# Mutating a minibinder against a NUDIX hydrolase

The target was a NUDIX hydrolase from Cytophagia.

Target sequence: MTQIDAKISEAYGQKLRVRVCGVCIKDNQILLVHHKSLGKTGSLWAPPGGGMEYGESAKEAMIREFKEETGLTIDVKEFLFVHEYLDPPLHGIELFFLVHPVSGELNLGTDPEMPSDDQILTEVGYFDLDTLRAGQLESLHYVLQNSESIDALINRKGYFKYH

Starting binder: MSEEKRKRIEELIEIIEKLLDQMELVEKAARYARYAGDPYEDVKETEDKLMKAATEELIKAIKELIKVLNQ

Backbone model:
Amino acid sequence: MTQIDAKISEAYGQKLRVRVCGVCIKDNQILLVHHKSLGKTGSLWAPPGGGMEYGESAKEAMIREFKEETGLTIDVKEFLFVHEYLDPPLHGIELFFLVHPVSGELNLGTDPEMPSDDQILTEVGYFDLDTLRAGQLESLHYVLQNSESIDALINRKGYFKYH
Amino acid sequence: MSEEKRKRIEELIEIIEKLLDQMELVEKAARYARYAGDPYEDVKETEDKLMKAATEELIKAIKELIKVLNQ
Repeated sequence: MTQIDAKISEAYGQKLRVRVCGVCIKDNQILLVHHKSLGKTGSLWAPPGGGMEYGESAKEAMIREFKEETGLTIDVKEFLFVHEYLDPPLHGIELFFLVHPVSGELNLGTDPEMPSDDQILTEVGYFDLDTLRAGQLESLHYVLQNSESIDALINRKGYFKYH
Repeated sequence: MSEEKRKRIEELIEIIEKLLDQMELVEKAARYARYAGDPYEDVKETEDKLMKAATEELIKAIKELIKVLNQ
């Protein structure tokens, strides 16, 4: 086999990554962020979130990531469930929380380390889950693909591995 | 066209297709690593290095295919 496969595994493998994700509902719509070049279709809609850093709690990470990506300051209301993503060499654990905004104006965050033409996030907004599921199912986060409604999502408890 | 030449062409096409799949995986892995919190500069350096290596192999395979086709 080519050395390229081994190099990819060495670069990205042998690391378990932890993300926090915030489910924010307003008027029966869910706040989602669009990621380019991610997911099976090259497009991914997912709740705002990001990697937990060493030395911060999950709540601290959730508040920090939500502010960075959406401009909103939030309260973390409750833990919902865990989702595992395993697609070798990639392995991640995602902690899902129910959150709601306490201040700020919704805007698309940018990563100041990245050039503008290299930004991954392309859109943020509140969306009707049924509409997104009908039109863009394969581009939704696996959890959203497997949640038939907002009520199903926020009442989901436990451990899930859809990939 | 000889059977030997046909088989070599098929082998080179398969190599090229695999390299293209690997280049897609390099991009997917980089995007997921950023999504999961890896620092931008580390991800960028790794992606550039892997893409350069895959591109060099792709160019070699394409040049060999052109050579075989011109026999």

Every structure and outcome below was computed, and none was confirmed by experiment.

## Step 1

The Ala29Leu/Ala53Glu variant was predicted to bind more strongly, and became the best design so far. Leu29 kept alanine's contact with target Tyr12 and also reached Pro89 and Leu90, nonpolar neighbours suited to leucine. Glu53 turned a marginal contact into a salt bridge with target Lys7. Either could explain the gain.

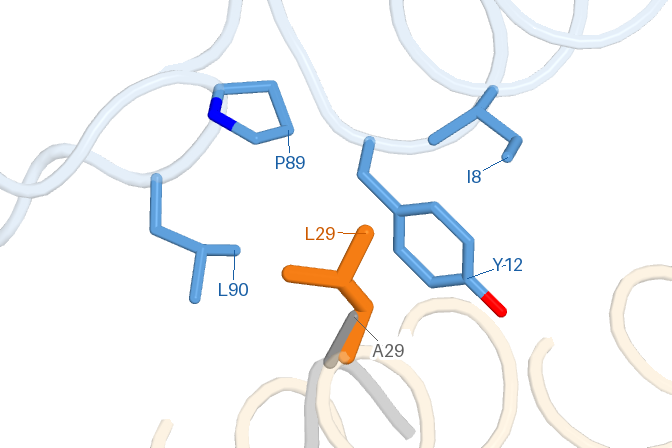
Ala29Leu near target Tyr12, Pro89 and Leu90, with the old side chain gray, the new one orange and target residues blue. Here and below, any dashes link polar atoms that lie close in one sampled model; only those that persist from model to model count as bonds in the text.

## Step 2

Lys28Trp/Tyr32Trp/Ala33Gln, according to the prediction, bound worse than the best design so far. Trp28 found target Leu90, Trp32 added Arg17 to its Tyr85 and Leu90 contacts, and Gln33 stayed against Tyr12. However, binder Asp38 lost its salt bridge to target Lys15, and binder Ala36 left target Arg19, possibly outweighing those additions.

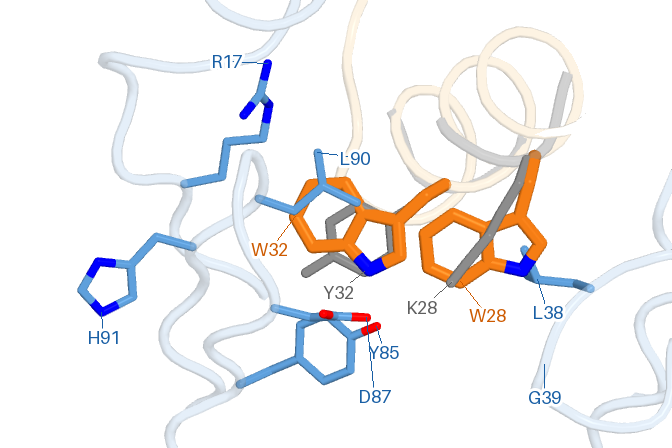
Tyr32Trp and Lys28Trp near target Arg17, Tyr85 and Leu90.

## Step 3

For Ala30Leu/Arg34Ser/Glu53Gly, predicted binding was far lower, and the binder could not be placed reliably. The mutations removed salt bridges to target Asp111 (from Arg34) and Lys7 (from Glu53), a plausible cause. Glycine also tends to destabilize helices. Ala30 had only grazed target Tyr12.

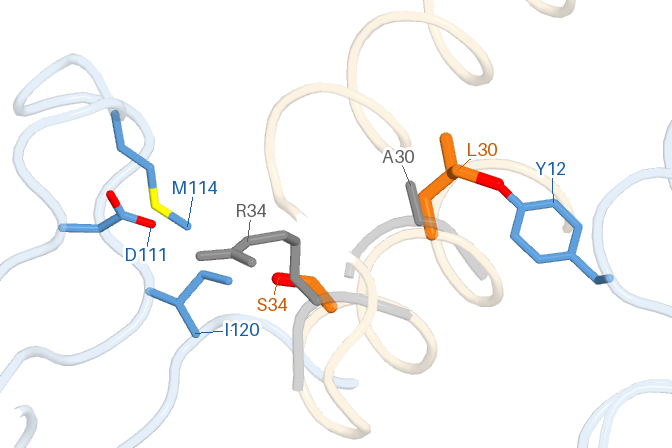
Arg34Ser and Ala30Leu near target Tyr12 and Asp111.

## Step 4

The modelled grip of Tyr35Val/Glu47Leu/Glu57Gln was far looser, with no dependable binding geometry. Binder Tyr35 had hydrogen-bonded to target Arg19 and Glu94 while lying against His35, Leu38 and Leu44. Valine is short and lacks a polar tip, making it the likeliest culprit, since both glutamates had been peripheral.

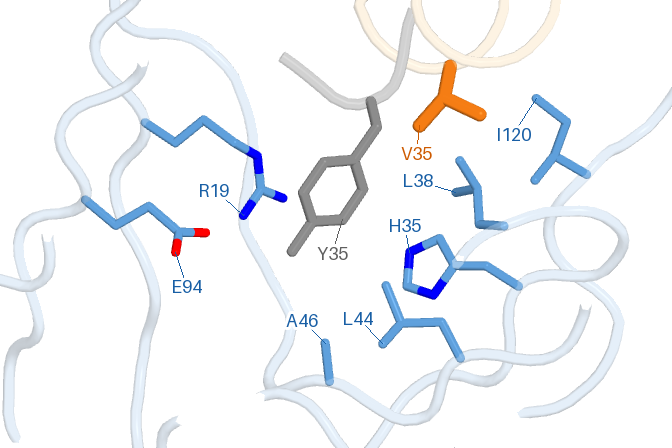
Tyr35Val, laid onto the earlier design's pose, near target Arg19, His35 and Glu94.

## Step 5

With Ala33Gln and Tyr35Arg, binding dropped sharply in the model. Gln33 still touched target Tyr12. Arg35 hydrogen-bonded to target His35 but lost tyrosine's bonds to Arg19 and Glu94 and its contacts with Leu38 and Leu44. Its positive charge thus sat beside target Arg19, apparently with little compensation.

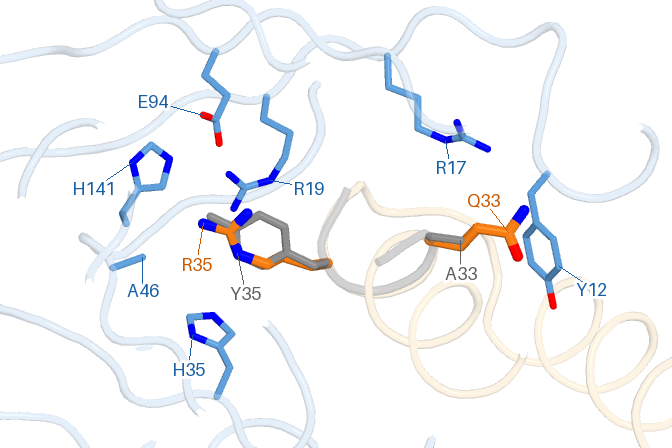
Tyr35Arg and Ala33Gln near target Tyr12, Arg19 and His35.

## Step 6

Tyr35Thr with Glu47Leu seemed to hurt predicted binding badly, leaving the complex uncertain. Threonine has a hydroxyl but probably lacked the reach to span target Arg19, Leu44 and Glu94. As in step 4, Leu47 accompanied the short side chain, so their effects could not be separated.

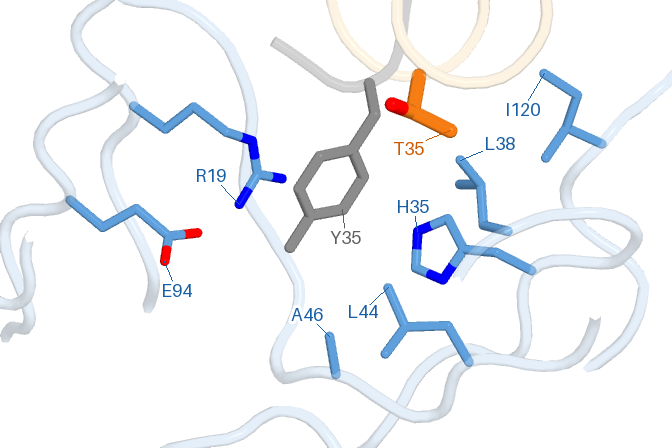
Tyr35Thr, laid onto the earlier design's pose, near target Arg19, Leu44 and Glu94.

## Step 7

The Tyr32Lys/Asp38Gly/Leu50Val variant was expected to bind much less strongly. Lys32 traded contact with target Tyr85 for a salt bridge to Asp87. Gly38, in the binder's loop, gave up salt bridges to target Lys15 and Arg17, and Val50 scarcely reached target Lys7 and Ile8. The new ion pair apparently could not repay these losses.

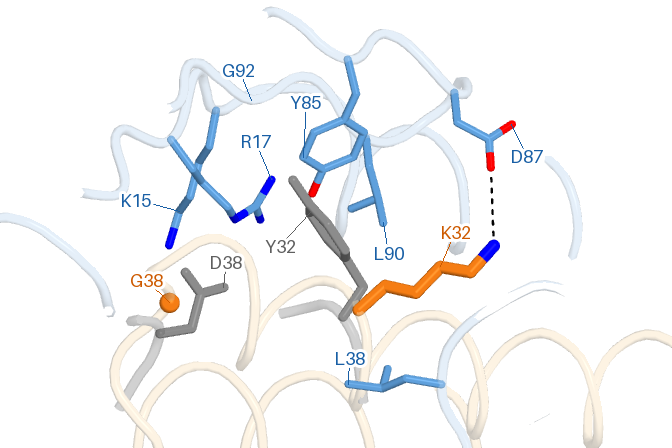
Tyr32Lys and Asp38Gly near target Lys15, Arg17, Tyr85 and Asp87.

## Step 8

Ala30Val/Gly37Thr/Ala54Tyr was predicted to bind worse than the best design so far. Val30 remained marginal, Thr37 met target Arg19 and Gly51, and Tyr54 hydrogen-bonded to target Asp5. Meanwhile, binder Lys18 lost its salt bridge to Asp5, and binder Gln22 shifted its hydrogen bonding to the target backbone. The bulky tyrosine may have disturbed this polar network.

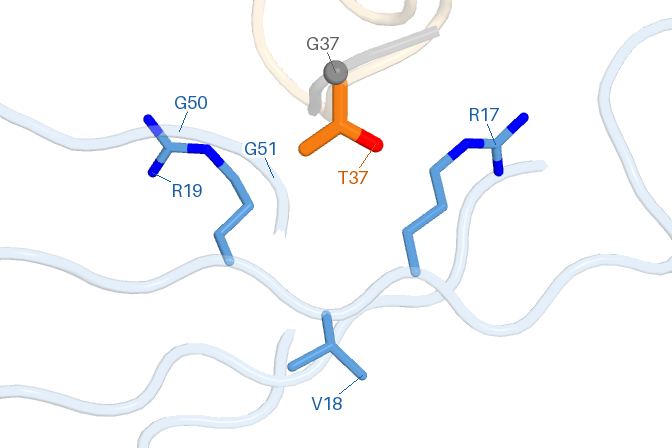
Gly37Thr near target Arg19 and Gly51.

## Step 9

For Val26Leu/Ala36Gln, computed binding was about steady, and neither mutation was kept. Leu26 rested on target Ile8 as valine had, while Gln36 retained target Arg17 but lost Arg19. Neither larger side chain found a new partner.

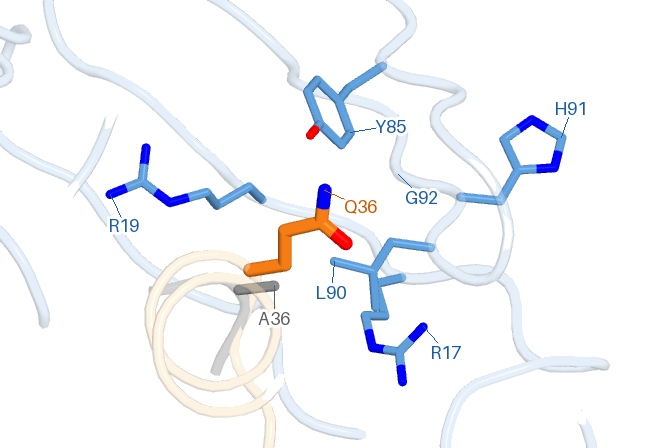
Ala36Gln near target Arg17 and Arg19.

## Step 10

The predicted grip of Leu19Ser/Leu25Ile/Tyr35His was looser than before. Binder His35 preserved the hydrogen bonds to target Arg19 but missed Glu94 and Leu44, consistent with its shorter reach. Ile25 largely withdrew from target Ile8, and Ser19 lost a faint contact with target Ile4, so the cost may have been shared.

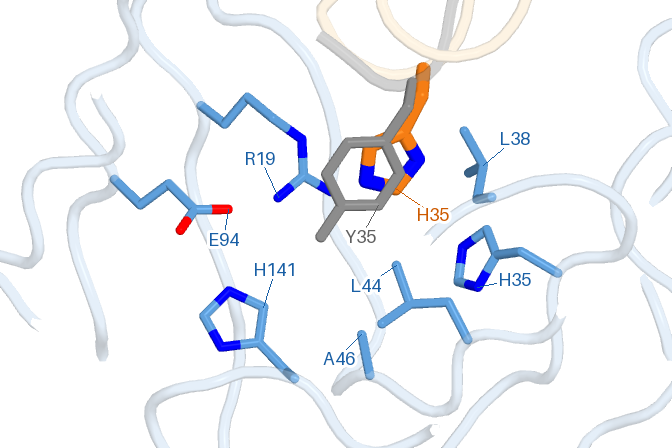
Tyr35His near target Arg19, Leu44 and Glu94.

## Step 11

With Tyr40Arg, Glu47Tyr and Leu50Ala, modelled binding fell steeply, and no trustworthy arrangement emerged. Tyr40 had lain against target Glu113 and Met114, and Leu50 against Lys7 and Ile8, whereas Glu47 had hardly participated. Losing the ring and the leucine together may have unseated the binder's second helix.

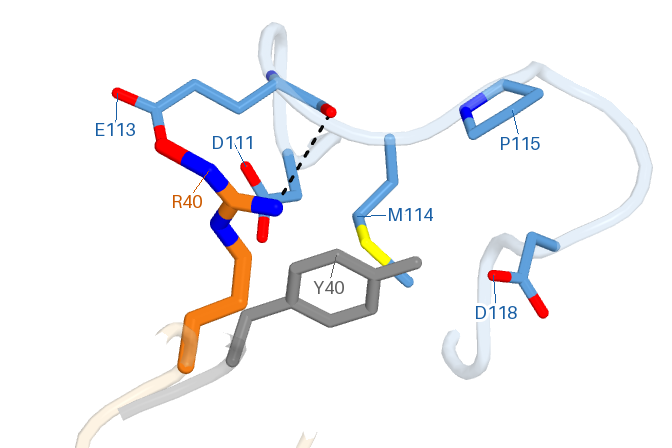
Tyr40Arg near target Glu113, Met114 and Pro115.

## Step 12

Gln22Asn with Asp38Glu appeared neutral for predicted binding, and was not adopted. Asn22 still hydrogen-bonded to target Asp5 and touched Ile4 and Ile8, while Glu38 kept the salt bridges to target Lys15 and Arg17. Both sites seemed to tolerate a change in length that preserved their chemistry.

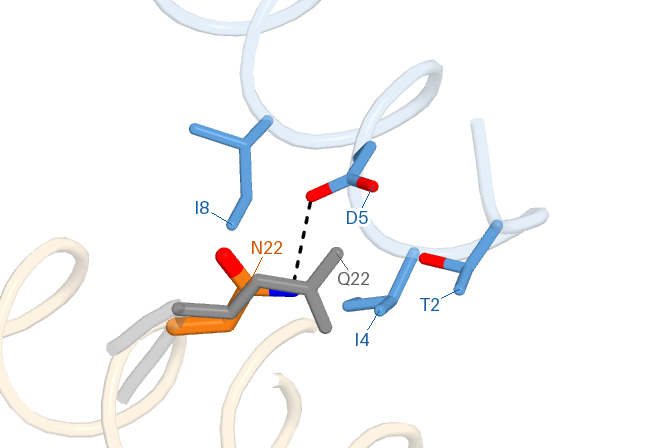
Gln22Asn near target Ile4, Asp5 and Ile8.

## Step 13

The Ala36Asn/Glu47Lys/Ala54Ile variant was predicted to bind more strongly, and became the best design so far. Ile54 settled against target Ile4, which alanine had only brushed, making an attractive hydrophobic explanation, though an untested one. Asn36 kept target Arg17 and Arg19 as neighbours, and Lys47 stayed peripheral. Binder Arg31 and Leu50 also gained contacts with target Ile120 and Tyr12, respectively.

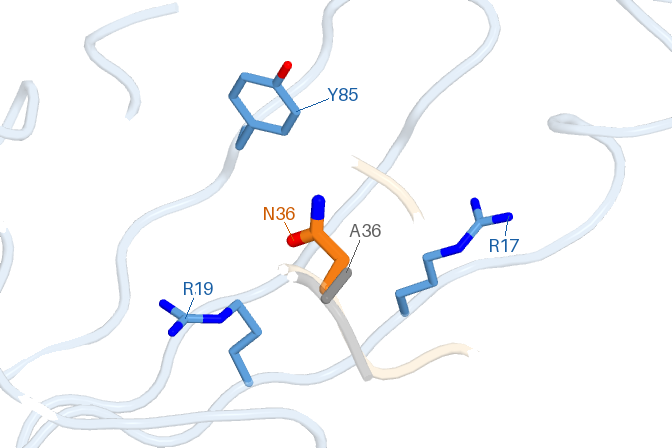
Ala36Asn near target Arg17 and Arg19.

## Step 14

Lys28Trp/Tyr32Trp/Tyr35Arg, according to the prediction, bound better than the best design so far, and replaced it. Where lysine had no stable partner, Trp28 covered target Leu38, Gly39 and Leu90. It also took over Tyr32's hydrogen bond to the Gly39 backbone, while Trp32 lay against target Arg17, Tyr85 and Leu90. Arg35 still faced the like charge of target Arg19, but this time kept the backbone hydrogen bond to it and the Leu38 and Leu44 contacts, besides bonding to target His35.

All three mutations had appeared in poorer variants (steps 2 and 5), both of which carried Ala33Gln and predated step 13. That glutamine, the changed background or cooperation among the three might explain the reversal.

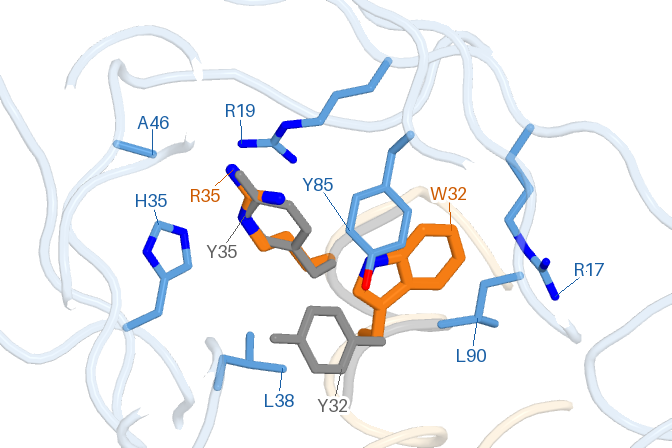
Tyr35Arg and Tyr32Trp near target Arg17, Arg19, His35 and Tyr85.

## Step 15

For Trp28Arg/Ala33Pro/Asn36Ser, predicted binding was far lower. Arg28 only skimmed the target loop around Leu38 and Gly39. Pro33 moved from target Tyr12 to Arg17 and Leu90, and may have distorted the first helix. Ser36 gained a hydrogen bond to target Arg19, but binder Arg35 lost target Leu38 and Leu44.

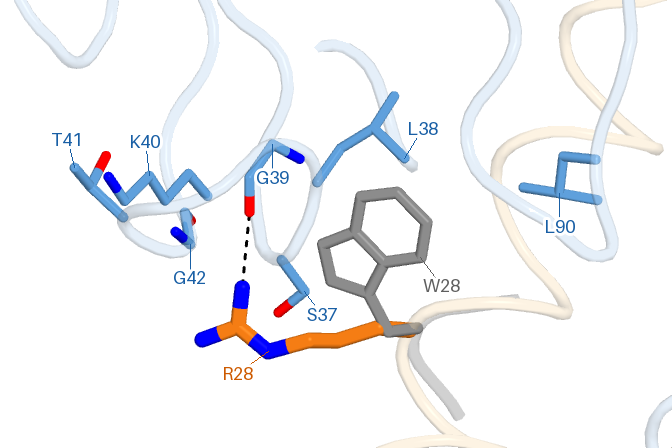
Trp28Arg near target Ser37, Leu38, Gly39 and Leu90.

## Step 16

The computed grip of Leu29Ala/Arg35Tyr/Asp38Gly was far looser than before. Tyr35 made much the same contacts as before step 14, so the other mutations were likelier causes. Ala29 no longer reached target Leu90, and Gly38 again forfeited the salt bridges to target Lys15 and Arg17. Binder Trp28 also lost its hold on target Leu38 and Gly39.

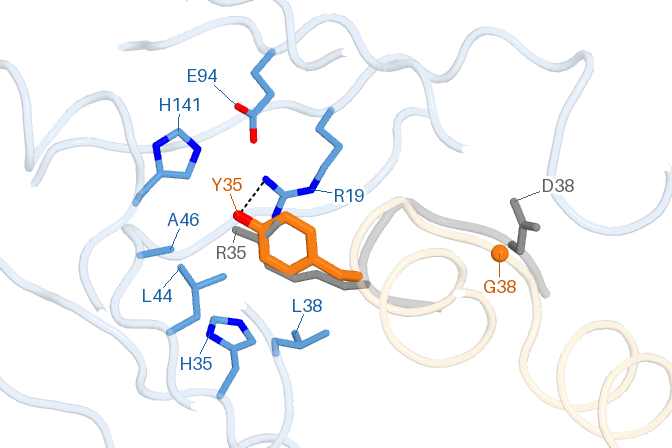
Arg35Tyr and Asp38Gly, with target Arg19, His35, Leu38 and Leu44.

## The overall best design

The step 14 design, which also carried the mutations of steps 1 and 13, had a confidently modelled interface and was predicted to bind far better than the starting binder.

Final binder: MSEEKRKRIEELIEIIEKLLDQMELVEWLARWARRNGDPYEDVKETKDKLMKEITEELIKAIKELIKVLNQ

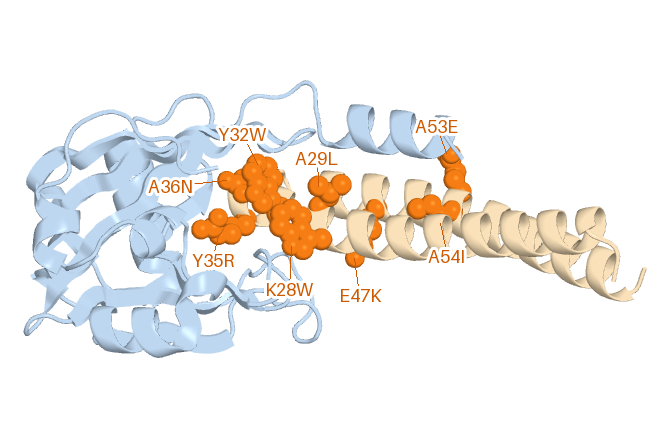
The final complex, with the target pale blue, the binder pale orange and side chains differing from the start as orange spheres.

## What this target wants

Because mutations always came in groups, these preferences are inferences. The predictions favored large hydrophobic side chains at binder positions 28, 29 and 32, surrounding target Leu90 and reaching Tyr12, Leu38 and Tyr85. Position 35 needed a long side chain with a polar end, tyrosine or, in the right setting, arginine, to lie along target Arg19, His35, Leu38 and Leu44.

They also favored an acid at binder position 38 for target Lys15 and Arg17, with Arg34 facing target Asp111, Glu53 facing Lys7, and an amide at 22 facing Asp5. On the binder's second helix, the best design held Tyr40 against target Glu113 and Met114, Leu50 against Ile8, and Ile54 against Ile4.

On the same evidence, a binder should avoid valine or threonine at 35, glycine at 38, anything smaller than leucine at 50, and glutamine or proline in place of Ala33. New contacts tended not to pay when established ones were lost.